Interviewer: The target is a VOC domain-containing protein: MKILQTLSRLYVNDLTSALEFHEELLGSPAAMRFKIPQIGLELAQIENILLIAGSDEALKPFRSTQATFLVDSLDEFKAYLEEKGAEILRGPNKVPTGKNMTVKHPDGSIVEYVEHSNRPENKK

The starting nanobody, numbered sequentially along its chain, is: QVQLVESGGGLVQSGDSLRLSCTASGRESSFLGMGWYRQAPGKRRELVADIYWNGVIIYADSVKGRFTISRDNTKDTVYLQMNSLKPEDTAVYYCNARDGLISPPYWGKGTQVTVSS

A model of the two together, with the target as the first chain:
């Protein structure tokens, strides 16, 4: 079981200005940008940063989740984390892109764990 | 094959109350969020109320103080208590459920609410 990437979730009110700042700071363009108008959110990923933009009200359900960990096997991580005293707050849920769950670590930090169905490594 | 089934719609008079319910089937764990959207003729579908896995609730400004969203202990059923209904609340009300921010949400087929003056 392996953590493939850790993403810091940064909650901002304006994606355009935050994206310009972070692209310049990190020297890389956003790898992904996605709009969710139904709930008033926009997302962008730059390297290991996940920007989540919206009004303070729109952000409120999501602010408690502090990080997103991309993993190779969500089921193996679930078993390991439960053995170590973590609490599964939501999921695992199977979605078209793979699986996800939200976990409270023993120290109280809240992290979303994501397994993608079609990882770019050697699955072919 | 998640399915969302709404019930509780109908024809009422201005000032009346209705209670909508939506039950999810075809899954084993709770959603990221569940809620209600509505669409009046000629208008875009709009958020009415959402309730998230951590208990955070969001209401549209137009319904605050009149509508209350809740869910049962199993988190498979969400309710919308609609008080002090107005003719402008007339719409098809759709149940919505979301497993992730990037994944498409699930939608119910809708239930009609009609408020006559």
């Amino acid at each position: 079981m392996k953590i493939l990437q850790t993403l810091s979730r940064l909650y901002v009110n304006d994606l355009t200005s935050a994206l310009e700042f972070h692209e310049e700071l990190l020297g890389s363009p956003a790898a992904m940008r996605f709009k969710i108008p139904q709930i008033g959110l926009e997302l962008a990923q730059i390297e290991n940063i996940l920007l989540i933009a919206g009004s303070d009200e729109a952000l409120k359900p999501f602010r408690s989740t502090q990080a997103t960990f991309l993993v190779d096997s969500l089921d193996e991580f679930k078993a390991y984390l439960e053995e170590k005293g973590a609490e599964i707050l939501r999921g695992p849920n199977k979605v078209p892109t793979g699986k996800n769950m939200t976990v409270k670590h023993p120290d109280g930090s809240i992290v979303e764990y994501v397994e993608h169905s079609n990882r770019p490594e050697n699955k072919k | 094959q998640v399915q969302l089934v709404e019930s509780g719609g109908g024809l009422v008079q201005s000032g009346d109350s209705l209670r909508l319910s939506c039950t999810a089937s075809g899954r084993e764990s709770s959603f990221l969020g569940m809620g209600w959207y509505r669409q009046a003729p000629g208008k875009r579908r709009e958020l009415v109320a959402d309730i998230y896995w951590n208990g955070v609730i969001i209401y549209a400004d137009s319904v605050k103080g009149r509508f209350t969203i809740s869910r049962d202990n199993t988190k498979d059923t969400v309710y919308l208590q609609m008080n002090s209904l107005k003719p402008e609340d007339t719409a098809v009300y759709y149940c919505n459920a979301r497993d992730g921010l990037i994944s498409p949400p699930y939608w119910g087929k809708g239930t009609q609410v009609t408020v006559s003056s």

Designer: Every structure here is predicted, and every verdict on binding is computed from those structures rather than measured.

Interviewer: What does I102F do in the binder's CDR3?

Designer: Predicted affinity is about the same. Ile102 touches target Phe34, and phenylalanine also reaches Met32, Leu43 and Leu50. The wider contact brings no clear gain, so the mutation is not kept.

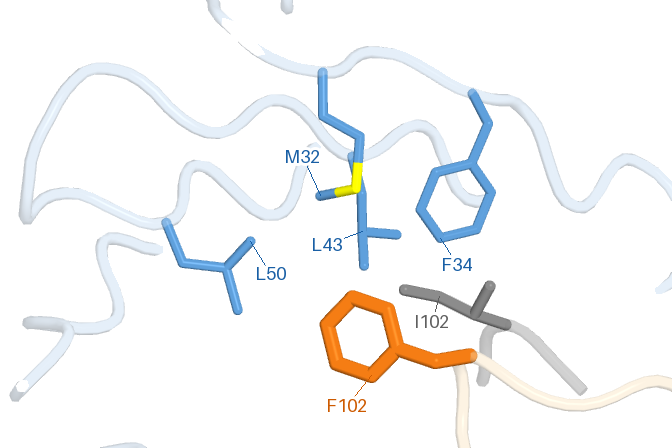
I102F is shown with the old side chain gray, the new one orange, and target Met32, Phe34, Leu43 and Leu50 blue. The close-ups each come from a single predicted structure, whose polar contacts are dashed; the text follows the consensus of the predictions, so the two can differ.

Interviewer: And V56I, in CDR2?

Designer: The prediction hardly moves, so the parent sequence stays. Either side chain rests against target Lys60 and Pro61, while binder Asn54 loses its hydrogen bond to target Ser64.

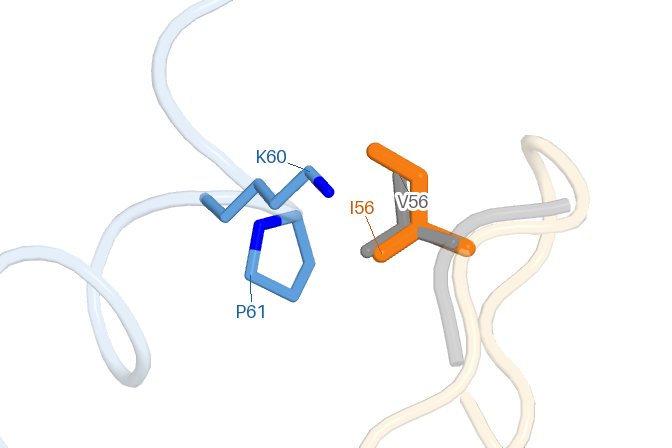
V56I is shown beside target Lys60 and Pro61.

Interviewer: How does S29L+Y52V+L101Y fare?

Designer: Predicted affinity decreases sharply. In the parent sequence, Ser29 hydrogen-bonds to target Pro92 and Asn93, while binder Tyr52 and Leu101 both meet target Phe62. This design cannot be placed reliably on the target, and no single mutation can be blamed.

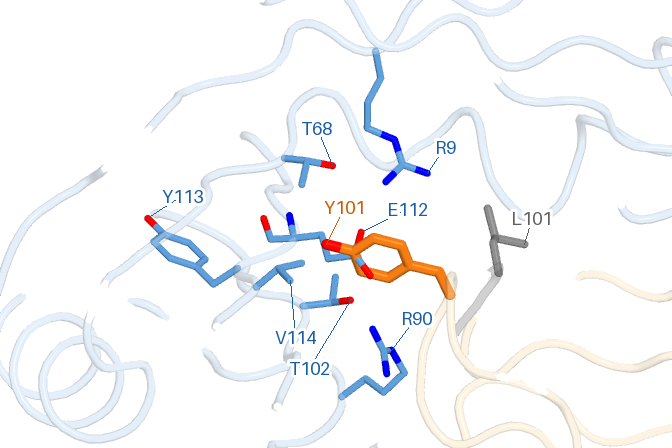
L101Y is laid onto the earlier pose, near target Arg9, Arg90 and Glu112.

Interviewer: What about R27L, in CDR1?

Designer: It is level with the parent sequence in the prediction and is set aside. Arg27 hydrogen-bonds to target Asn93, whereas leucine finds no lasting partner, which suggests that bond is dispensable.

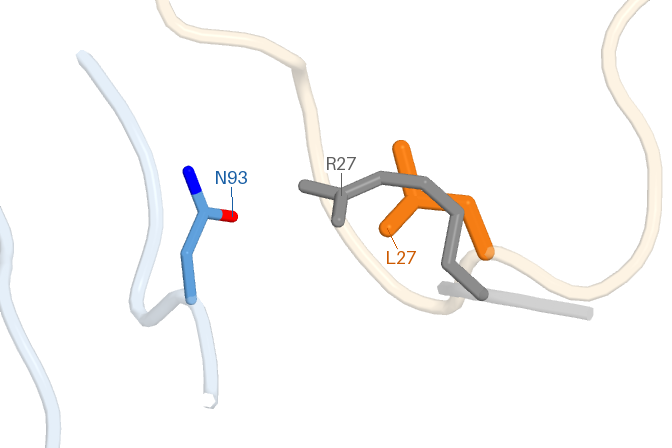
R27L is shown with target Asn93.

Interviewer: What happens with S30D+L32E+I102F?

Designer: Predicted affinity increases, and this becomes the parent sequence. Asp30 keeps the backbone hydrogen bond to target Asn93. Glu32, like leucine, lies against target Phe62 and Arg90, whose positive charge may offset the nearby, negative Glu112. Binder Phe102 spreads over target Met32, Phe34, Leu50 and His116, and binder Asp99 trades a backbone hydrogen bond to target Arg90 for a salt bridge. Since I102F alone is neutral, the acidic residues or the combination probably matter.

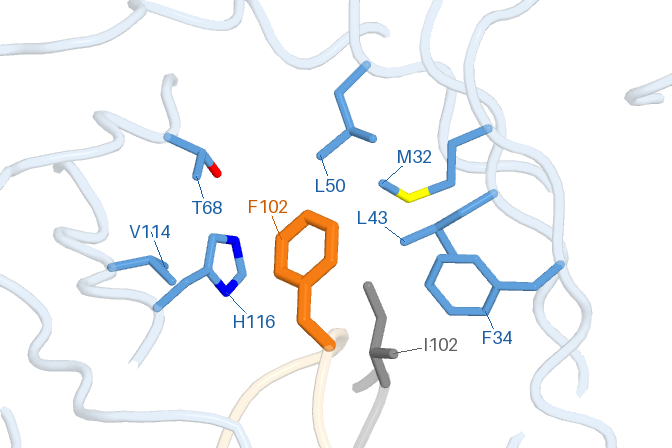
I102F is shown among target Met32, Phe34, Leu50 and His116.

Interviewer: How about D30T+Y52F+L101F?

Designer: The calculation disfavors it. Thr30 keeps the backbone bond to target Asn93, and binder Phe52 stays on target Pro61 and Phe62. Phe101 adds target Leu41 and Ile52, but binder Phe102 loses target Leu50. The neighboring rings may compete for room, or the tyrosine hydroxyl may matter.

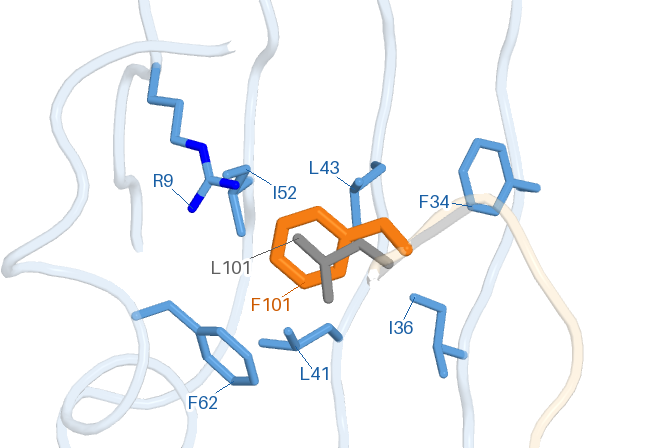
L101F is shown with target Ile36, Leu41, Leu43, Ile52 and Phe62.

Interviewer: And E32V+L101M+P105T?

Designer: Predicted affinity is much lower. Val32 gives up target Phe62, Met101 loses target Ile36 and Leu43, and Thr105 lacks proline's faint contact with target Gln38. Binder Asp99 also loses its salt bridge to target Arg90. Thinner packing and lost polar contacts could both contribute.

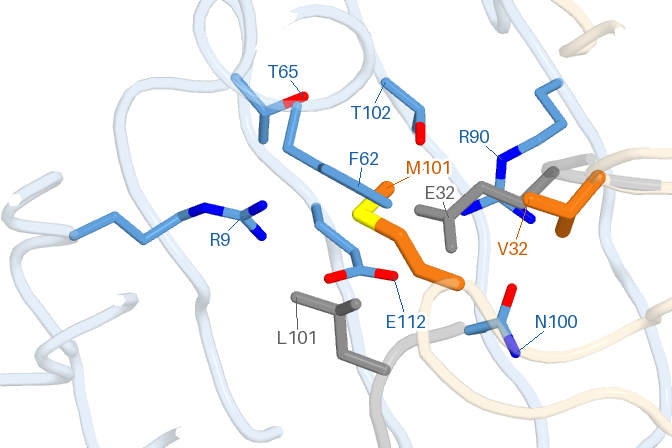
L101M and E32V are shown near target Phe62, Arg90 and Glu112.

Interviewer: Where does W53Q+D99T+L101M land?

Designer: Far behind in the prediction, with no dependable bound arrangement. It removes the Trp53 ring from target Leu89, Arg90 and Thr102, and the Asp99 charge that pairs with that arginine. It also replaces binder Leu101, so the causes cannot be separated.

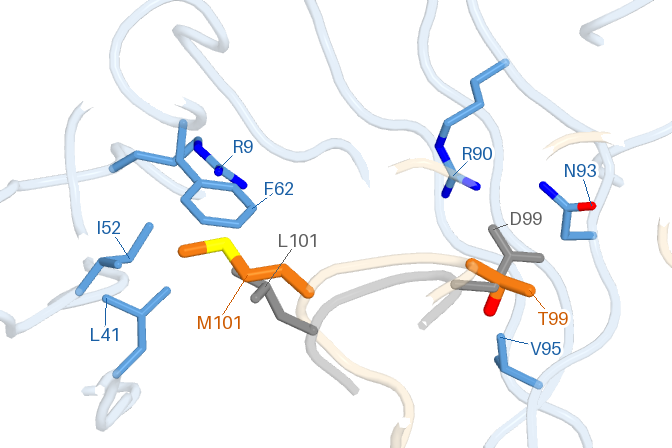
L101M and D99T are shown near target Phe62, Arg90, Asn93 and Val95.

Interviewer: What does R27Q+I58Y+G100K do?

Designer: It is predicted to diminish binding greatly, and its placement is uncertain. In the parent sequence, Arg27 bonds to target Asn93, Ile58 rests on target Glu57 and Pro61, and Gly100 grazes target Arg90, Asn100 and Glu112. Larger side chains at binder positions 58 or 100 may not fit.

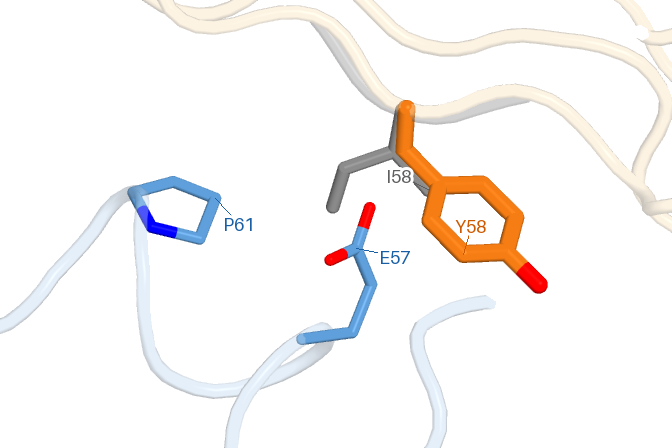
I58Y is laid onto the earlier pose, beside target Glu57 and Pro61.

Interviewer: And F31D+E32R+F102W?

Designer: The calculation strongly disfavors it. Asp31 gains a hydrogen bond to the backbone of target Gly91, and Trp102 bonds to target Thr97 and Glu112 while losing Phe34. Binder Arg32, however, leaves target Phe62 and Arg90 and only brushes Lys94. Repulsion between the arginines is plausible, though not isolated here.

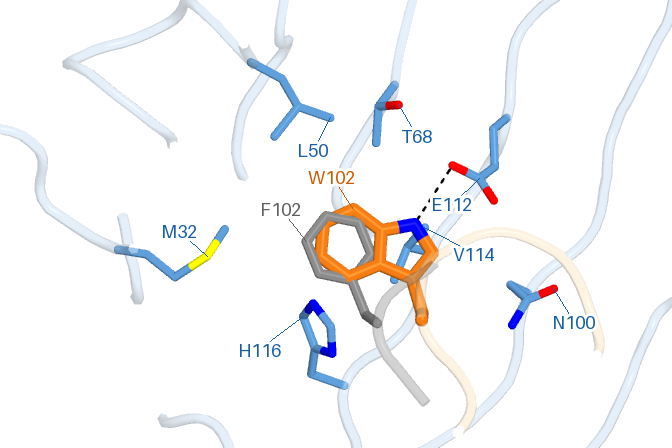
F102W is shown among target Met32, Leu50, Glu112, Val114 and His116.

Interviewer: What about S29Y?

Designer: Predicted affinity is essentially unchanged, so serine stays. Its hydrogen bond to the backbone of target Gly91 gives way to a glancing contact with Asn93, apparently at little cost.

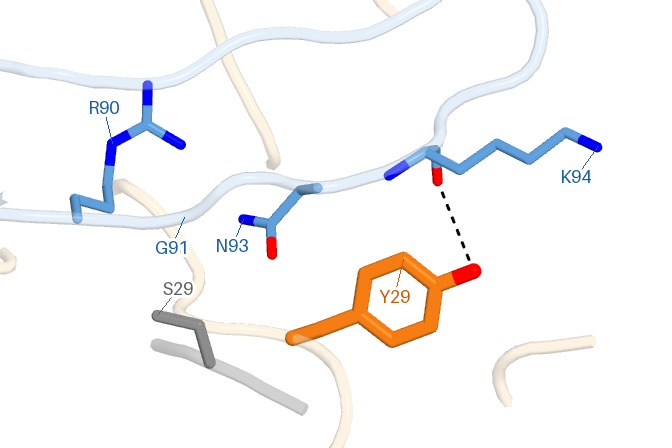
S29Y is shown near target Gly91 and Asn93.

Interviewer: How does Y52Q fare?

Designer: Predicted affinity decreases steeply, and no convincing complex emerges. Binder Tyr52 lies against target Pro61 and Phe62, and a flexible, polar glutamine probably cannot replace that packing between rings.

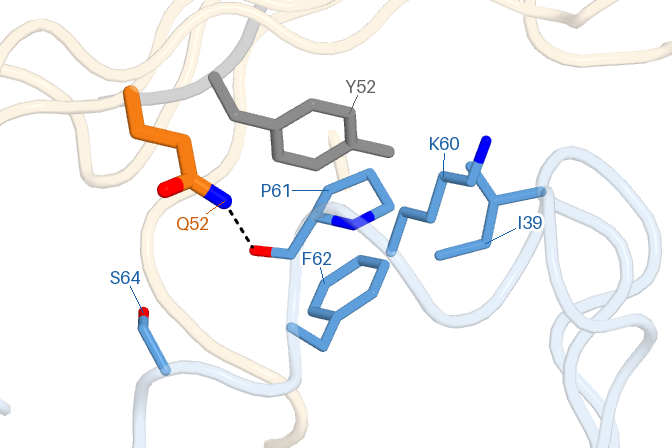
Y52Q is shown near target Pro61, Phe62 and Ser64.

Interviewer: And S103F, in CDR3?

Designer: It is predicted to boost binding and joins the parent sequence. Ser103 touches target Val95 and hydrogen-bonds to Thr97. Phenylalanine gives up that bond but covers target Val95, Gly98, Lys99 and Asn100. Burying this surface seems to outweigh even binder Asp99 losing its salt bridge to target Arg90 and its contacts with Asn93.

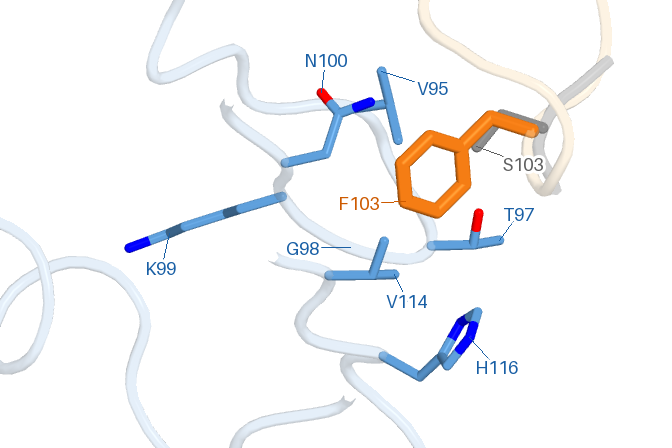
S103F is shown with target Val95, Thr97, Gly98, Lys99 and Asn100.

Interviewer: What happens with Y52M?

Designer: It comes out far behind in the prediction. Methionine keeps target Pro61 but loses Phe62, and binder Tyr37 lets go of target Gln38. Hydrophobic character alone seems insufficient, and as with glutamine, the missing ring is a likely cause.

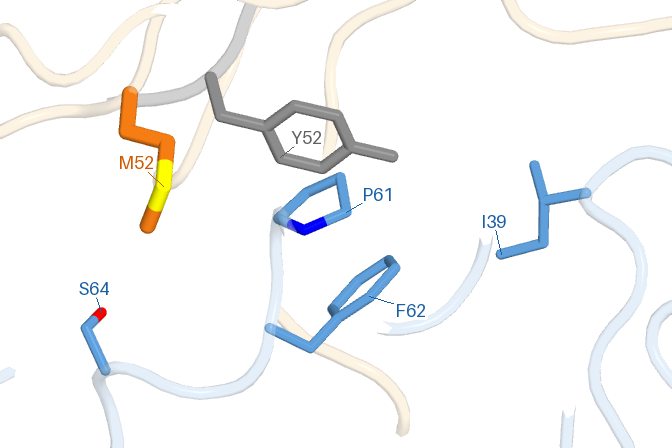
Y52M is shown near target Ile39, Pro61 and Phe62.

Interviewer: How about E28I+V56I+D99P?

Designer: Predicted affinity is higher, and all three mutations are carried forward. Position 28 has no stable target contact before or after, and Ile56 still meets target Lys60 and Pro61. Pro99 retains the backbone hydrogen bonds to target Arg90 and Asn100 and the packing against Val95. Elsewhere, binder Asn96, Phe103 and Tyr106 gain contacts with target Gln38, Val114 and Val95, respectively. Proline may stiffen CDR3 in a useful shape, but its share is not isolated.

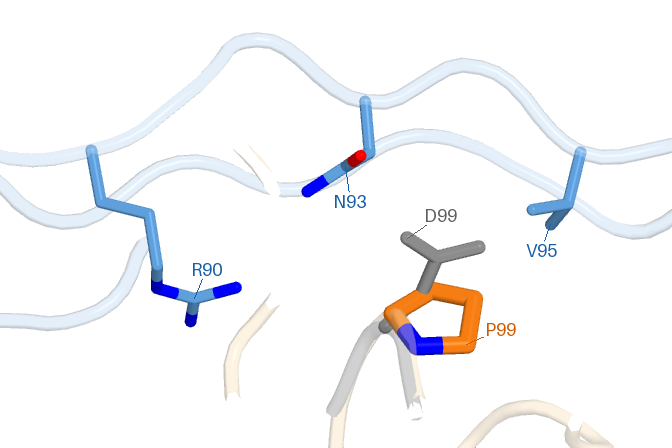
D99P is shown with target Arg90, Asn93 and Val95.

Interviewer: What does F102A+F103L+Y106F do?

Designer: Predicted affinity decreases. Ala102 touches target Phe34 in place of Leu50, Thr68 and Val114. Leu103 keeps only target Val95, which binder Phe106 touches just as tyrosine does. The lost aromatic bulk at 102 and 103 is the likeliest explanation.

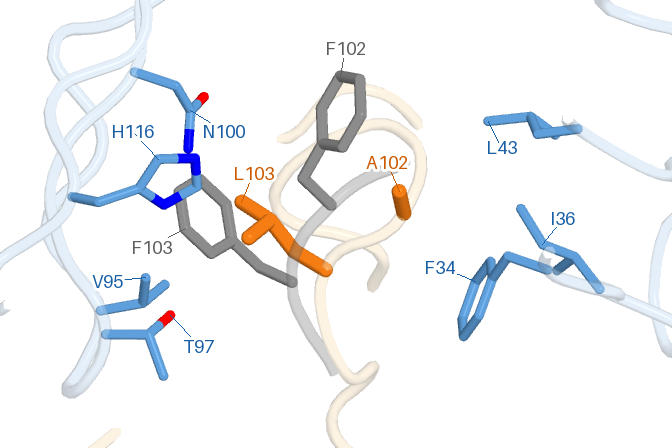
F103L and F102A are shown near target Phe34, Val95 and Asn100.

Interviewer: And Y52K+N96W+L101S?

Designer: It is heavily disfavored by the calculation, which finds no trustworthy docking. The mutations remove the side chains of binder Tyr52 and Leu101 from around target Phe62, and replace the Asn96 that hydrogen-bonds to target Gln38. Charged and polar residues probably suit that hydrophobic patch poorly, though tryptophan's bulk could also contribute.

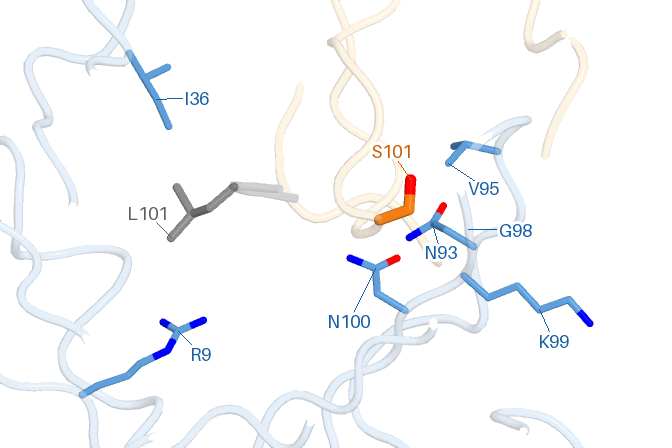
L101S is laid onto the earlier pose, near target Arg9, Ile36 and Val95.

Interviewer: Which design is best overall?

Designer: The one carrying E28I+S30D+L32E+V56I+D99P+I102F+S103F. Its predicted affinity is far higher than at the start, and its interface is modelled with confidence.

Its sequence is: QVQLVESGGGLVQSGDSLRLSCTASGRISDFEGMGWYRQAPGKRRELVADIYWNGIIIYADSVKGRFTISRDNTKDTVYLQMNSLKPEDTAVYYCNARPGLFFPPYWGKGTQVTVSS

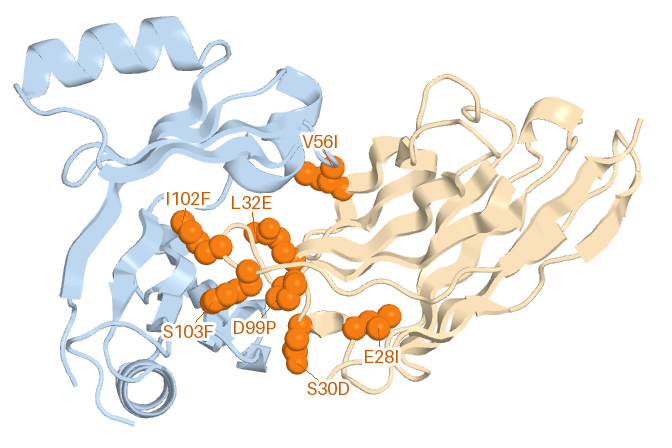
The final complex is shown with the target pale blue, the binder pale orange, and side chains that differ from the start as orange spheres.

Interviewer: What does this target want from a binder?

Designer: The predictions favor hydrophobic and aromatic coverage from CDR2 and CDR3. Single mutations make the clearest case for binder Tyr52 against target Pro61 and Phe62, and for binder Phe103 over target Val95 and Gly98 to Asn100.

Combined mutations, which are less conclusive, support Leu101 against target Ile36, Leu43 and Phe62, Phe102 against target Leu50, Thr68 and Val114, and Trp53 against target Leu89 and Arg90. The favored design also sets acidic Asp30 and Glu32 near target Arg90, with Glu32 forming a salt bridge. Its Pro99 makes backbone hydrogen bonds, while its Tyr37 and Asn96 hold target Gln38.

Binder positions 27, 29 and 56 tolerate the substitutions tried. The predictions argue against a nonaromatic residue at 52 and, more tentatively, against a positive charge at 32 or 100, replacing Leu101, or shrinking 102 and 103.